Mutating a nanobody against a Strongyloidea SKP1 domain

The target was a protein from Strongyloidea nematodes that contains an SKP1 component dimerisation domain. The sequence used may be just one domain of it.

Target sequence: MISDVEKKSPELGKRMRKVLEANCARLEGLSPAATEYSKKVIHFVTHVMCSLTLGKDLCFKEADELHEEFKKLSPEDQAALKKNNPDVEF

Starting nanobody: EVQLVESGGGVVQPGGSLRLSCAASGSTSNYFAMAWYRQAPGKQRELVALIFLSDMTDSADSVKGRFTISRVNAKDTVYLQMNSLRPEDTALYYCYMLSLRNFRLEPYWGQGTLVTVSS

The site was mostly helical. On the target, it ran from K8, L12, R15 and M16, across a hydrophobic stretch including V45, V48, M49 and L52, to F60, H67 and the terminal E89 and F90. Numbering is sequential along each chain and follows no antibody scheme. All structures and outcomes were computed, and none was checked by experiment.

Trial 1. F32H/L98R was expected to hurt relative to the starting design, which remained the current lead. In CDR1, F32 had covered target V45, V48, M49 and L52, while L98 in CDR3 met target L52 and L58. The variant had no reliable pose, perhaps because this greasy surface suits polar side chains poorly.

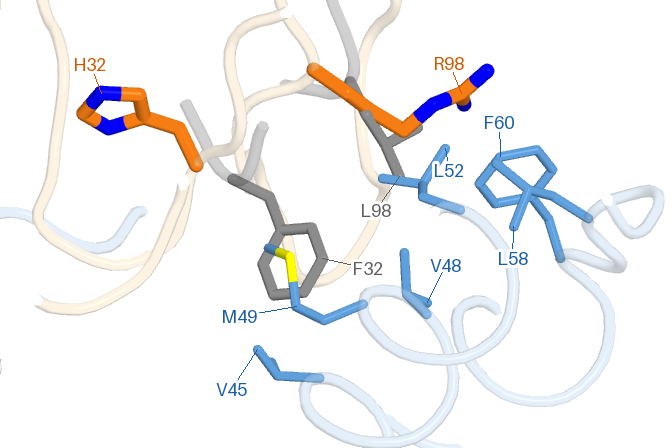
F32H/L98R beside target V45, V48, M49, L52 and L58, with old side chains gray, new ones orange and target residues blue. In every panel, a dashed line is a polar contact in that particular model; the description keeps to bonds found in a majority of the models.

Trial 2. D58F, in CDR2, made little predicted difference and was not kept. The aspartate had rested on target L12, and the ring also reached K8, S9 and T53. Wider contact alone was not enough.

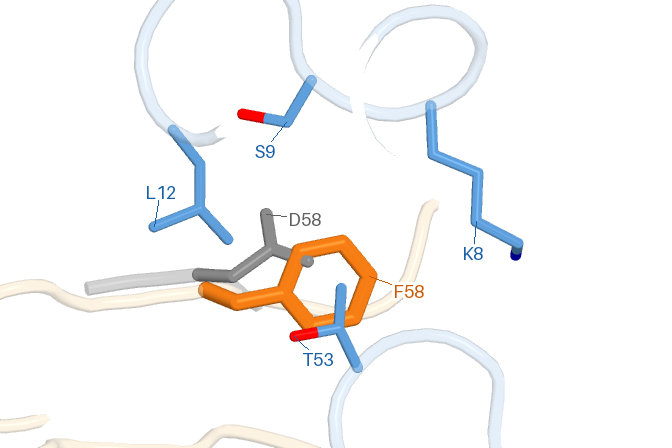
D58F with target K8, S9, L12 and T53.

Trial 3. For D55R/F103Q, the predicted effect was negative. In CDR2, D55 had grazed target R15, and in CDR3, F103 had nestled against target V41, V88 and F90. No convincing pose emerged. Charge repulsion from the new arginine or the loss of a hydrophobic anchor could be responsible.

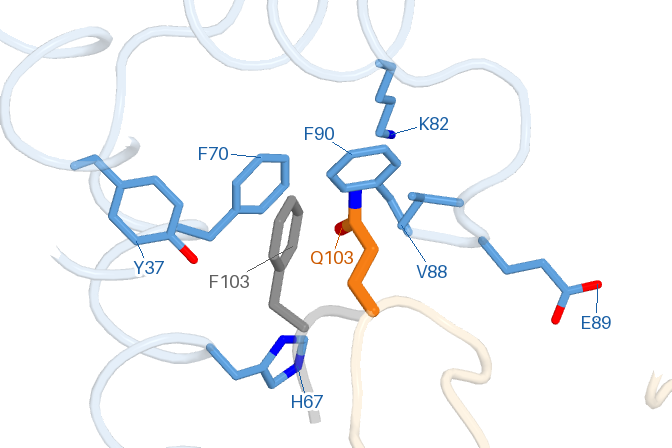
F103Q, laid onto the earlier design's pose, with target Y37, H67, V88 and F90.

Trial 4. P107E was expected to help and became the current lead. Both side chains lay against target F60, so the contacts did not explain the gain. Removing proline may have let the CDR3 backbone settle more comfortably.

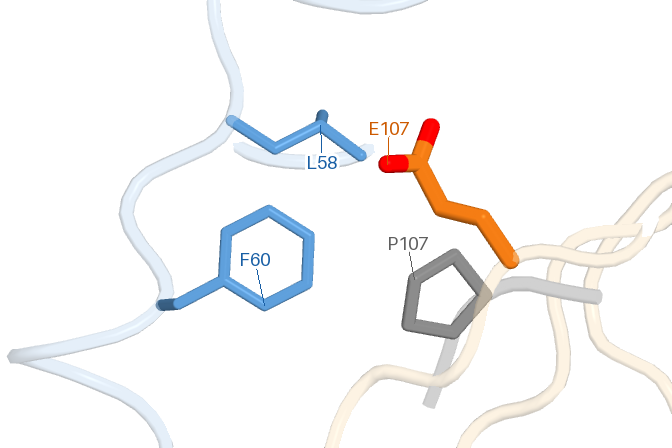
P107E with target L58 and F60.

Trial 5. S54G/Y96I was expected to hurt. Glycine preserved the CDR2 backbone hydrogen bond to target R15, but isoleucine lost the hold that Y96, at the base of CDR3, had on target L52. The pose shifted, and binder F103 left target F90. A shorter side chain or a looser loop may have unsettled it.

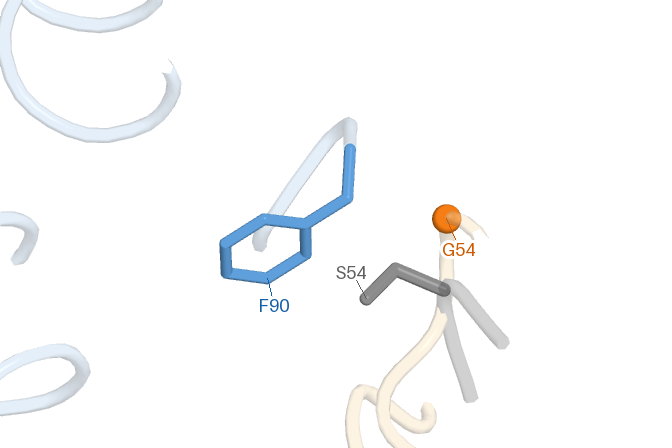
S54G with target F90.

Trial 6. F103L/L105M had a positive predicted effect and was carried forward. In CDR3, L103 kept target V41 and F90 while exchanging V88 for L66. M105 retained target F44, V48, F60 and A63 and added L58 and C59. Both remained hydrophobic and plausibly fitted better, though their contributions were not separated.

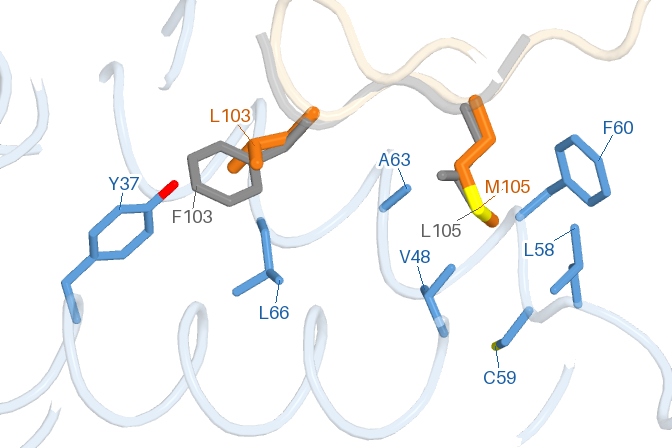
F103L/L105M with target V48, L58, C59, F60, A63 and L66.

Trial 7. The predicted effect of M56L was negative. This CDR2 position still met target L12, R15 and M16, but binder L50 lost target T53 and binder D58 lost a hydrogen bond to target S9. Branched leucine may have seated the loop less well than flexible methionine.

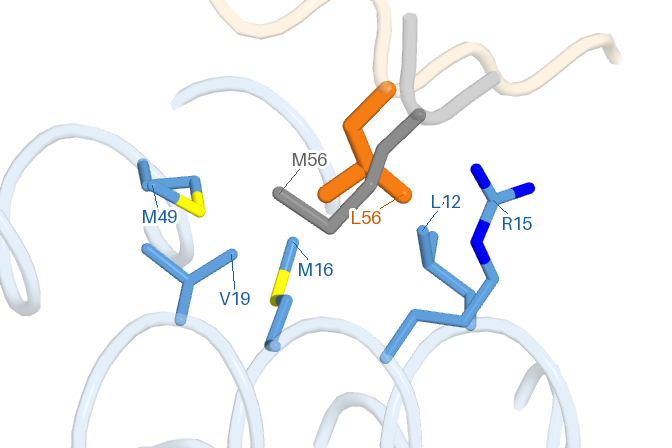
M56L with target L12, R15 and M16.

Trial 8. L98Y/L103M was expected to hurt badly. The leucines had engaged target L52 and L58, and target V41, L66 and F90, respectively. The variant could not be placed with confidence. Tyrosine may have been too bulky, but the methionine could not be cleared of blame.

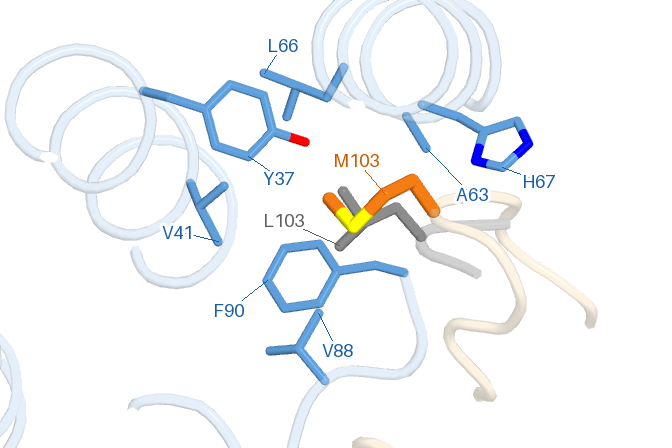
L103M with target V41, L66, H67 and F90.

Trial 9. D58F, now made on the current lead, had a roughly neutral predicted effect and was set aside. Here the aspartate had formed a salt bridge with target K8 and a hydrogen bond to S9. The ring lay across target K8, S9, L12 and T53, apparently an even trade of polar bonds for packing.

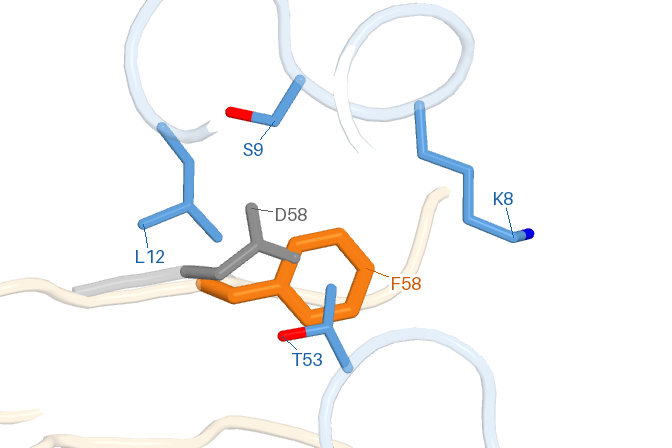
D58F with target K8, S9, L12 and T53.

Trial 10. N102G/M105L was expected to change little, and the current lead stayed. Glycine lost the packing against target F90 but kept the backbone hydrogen bonds to H67 and E89, while leucine gave up target L58 and C59. Those extra side-chain contacts therefore seemed dispensable.

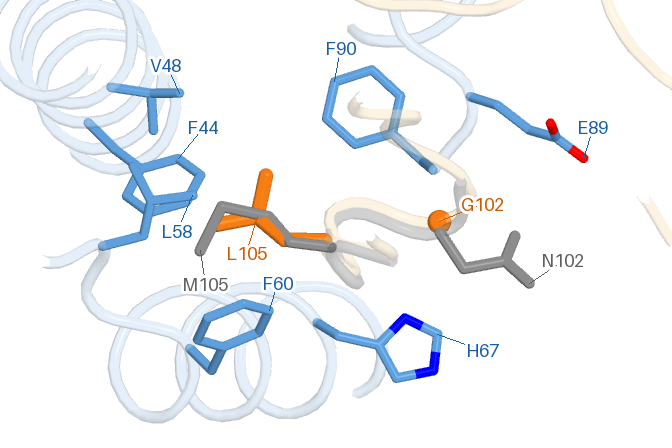
N102G/M105L with target F44, V48, L58, F60, H67, E89 and F90.

Trial 11. With L53S/L100I the predicted effect was positive, giving a new lead. Position 53 in CDR2 had no lasting contact either way, and position 100 in CDR3 went from brushing target F44 and V45 to brushing only F44. The gain was probably indirect: binder N102 now leaned on target H67, and binder R104 formed a salt bridge with target D64.

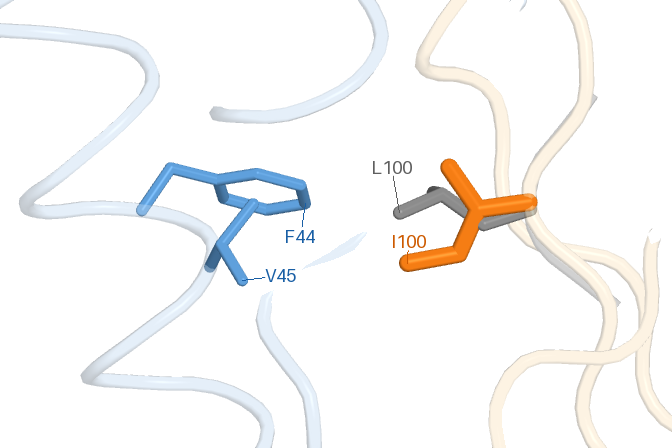
L100I with target F44 and V45.

Trial 12. L50S/Y96R had a strongly negative predicted effect. In CDR2, L50 had covered target L52 and T53, and binder Y96 had also pressed on L52. Both replacements only skimmed the surface, and binder F32 lost target L52 too. Polar side chains probably left that leucine poorly buried.

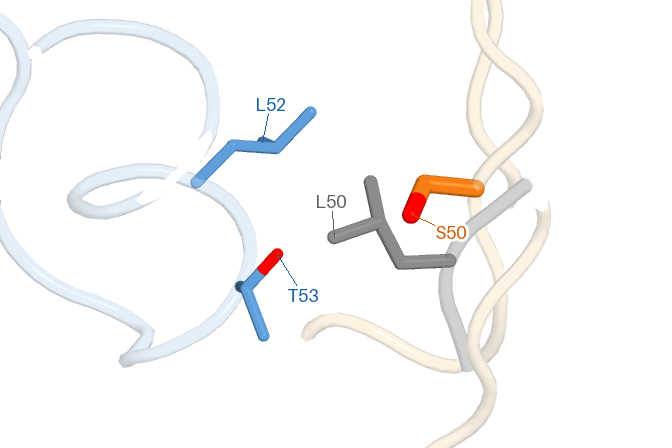
L50S with target L52 and T53.

Trial 13. F52M/T57D, both in CDR2, was expected to hurt considerably. F52 had spanned target M16 and M49, whereas methionine reached only M49. Position 57 stayed peripheral, grazing target L12 and now R15. Losing the broad ring was a plausible cause, although the added charge may also have mattered.

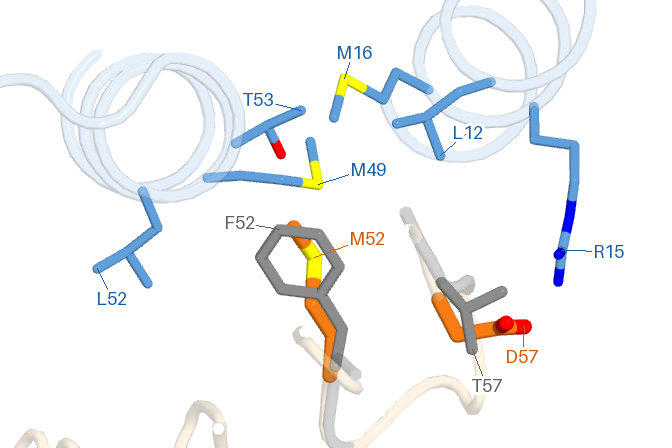
F52M/T57D with target L12, R15, M16 and M49.

Trial 14. S54N/D58F was expected to help and was adopted. Like serine, N54 lightly touched target R15, and it also brushed V19. F58 again traded polar bonds for packing on target K8, S9, L12 and T53, and binder K64 no longer sat near the like-charged target K8. Since D58F alone had been neutral in earlier leads, the gain may have needed N54 or the newer background.

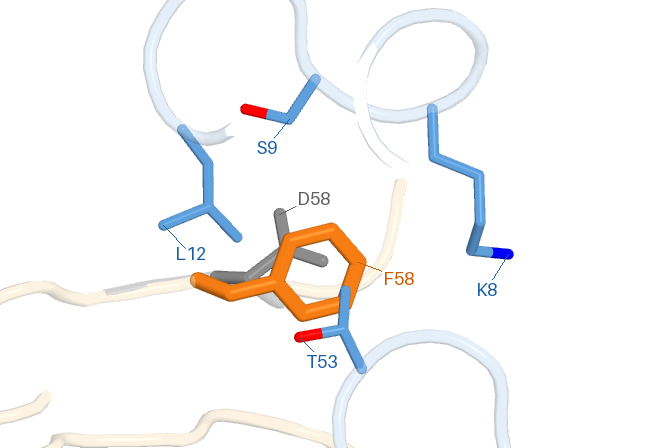
D58F with target K8, S9, L12 and T53.

Trial 15. For F32V/R101K, the prediction was negative. Valine only skimmed target V48 and M49, where the ring had covered these plus V45 and L52. In CDR3, lysine still touched target E89 but lost arginine's salt bridge. Keeping hydrophobicity and charge was not sufficient, suggesting that size and geometry mattered.

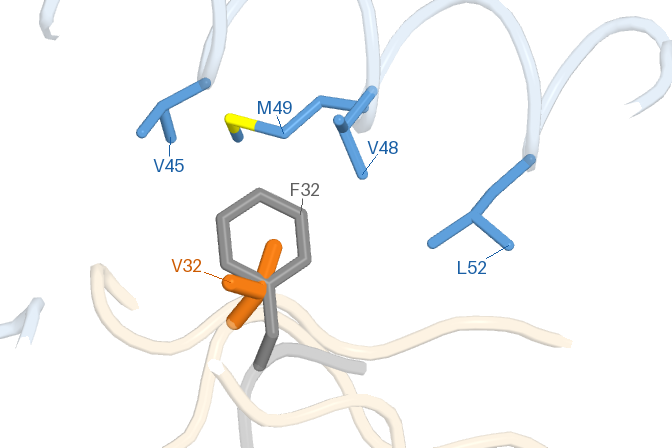
F32V with target V45, V48, M49 and L52.

Trial 16. R104F was expected to hurt. The CDR3 arginine had rested on target H67, while phenylalanine merely grazed D64, and binder N102 also lost its packing on H67. A flexible, positive side chain probably suited this polar edge better.

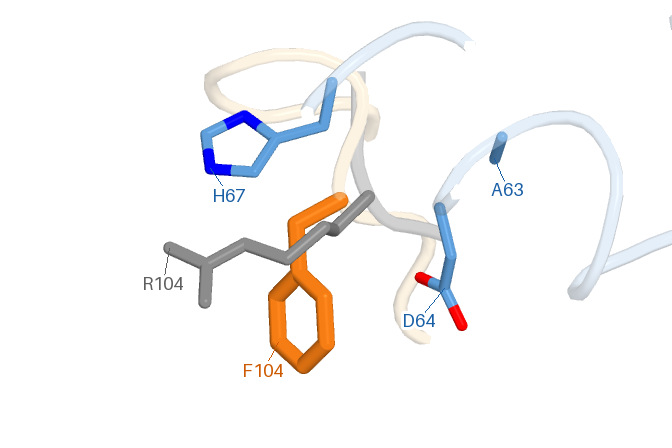
R104F with target A63, D64 and H67.

Trial 17. The predicted effect of L50V/T57G was strongly negative. Valine lost target L52 and hardly reached T53, while position 57 remained marginal. Binder F52 also slipped off target M16. The shorter side chain may have left a gap, or glycine may have loosened CDR2.

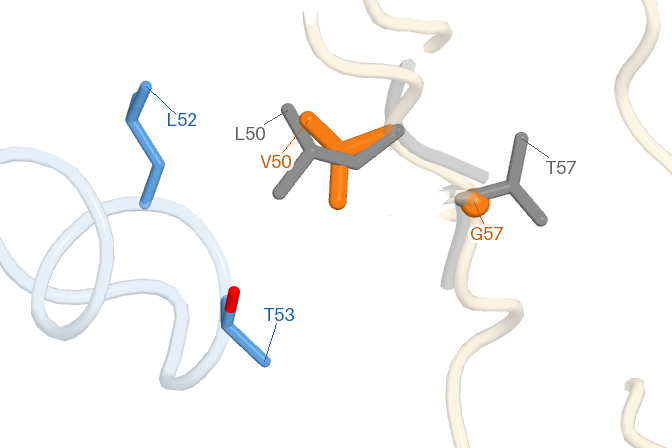
L50V/T57G with target L52 and T53.

Trial 18. R101Y/R104Y was expected to hurt. Y104 still lay on target H67, but Y101 had no stable contact in place of the salt bridge to target E89. Binder N102 also lost its backbone hydrogen bond to E89. Removing two positive charges probably weakened the loop's hold on this acidic region.

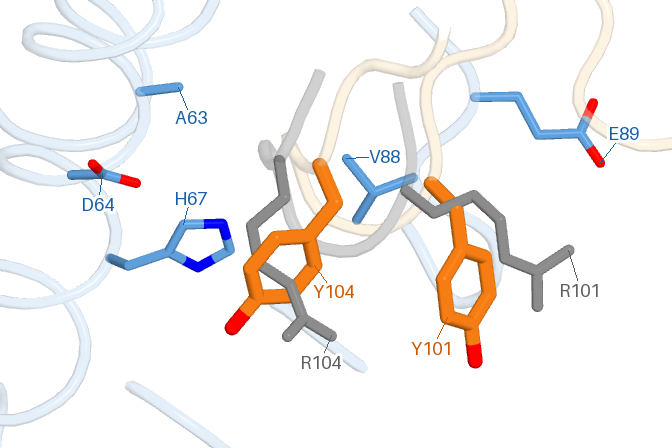
R101Y/R104Y with target D64, H67 and E89.

The best design was the lead from trial 14, carrying L53S/S54N/D58F/L100I/F103L/L105M/P107E. Its interface was modelled with confidence and predicted to be far better than the starting one.

Final nanobody: EVQLVESGGGVVQPGGSLRLSCAASGSTSNYFAMAWYRQAPGKQRELVALIFSNDMTFSADSVKGRFTISRVNAKDTVYLQMNSLRPEDTALYYCYMLSIRNLRMEEYWGQGTLVTVSS

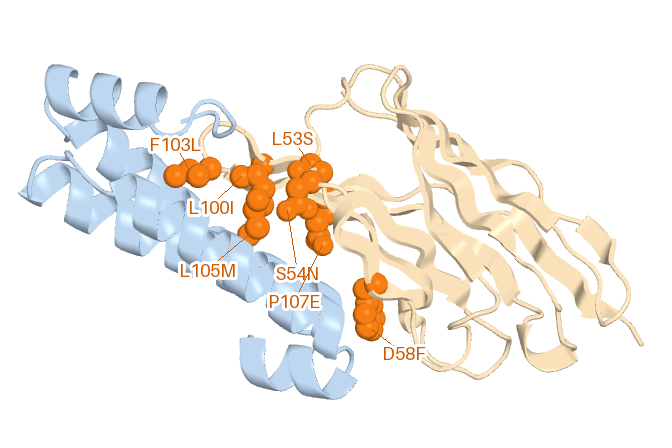
The final complex, with the target pale blue, the binder pale orange and side chains that differ from the start as orange spheres.

The predictions favored a broad hydrophobic face, fitted closely to the target. Binder F32 covered target V45, V48, M49 and L52, supported by binder L50, Y96 and L98 around target L52 and L58. Binder F52 and M56 held the region around target M16, and position 58 accepted either aspartate or phenylalanine beside target K8 and L12. In CDR3, the favored combination placed leucine at 103 against target V41 and L66, methionine or leucine at 105 against target F44, V48 and F60, and glutamate rather than proline at 107.

At the polar edge, the predictions favored arginines at binder positions 101 and 104, beside target E89 and H67, with the backbone of binder 102 bonded to both. They disfavored aromatic replacements for those arginines, leucine at 56, and variants with smaller or polar side chains in the hydrophobic center, although most of that evidence came from paired mutations.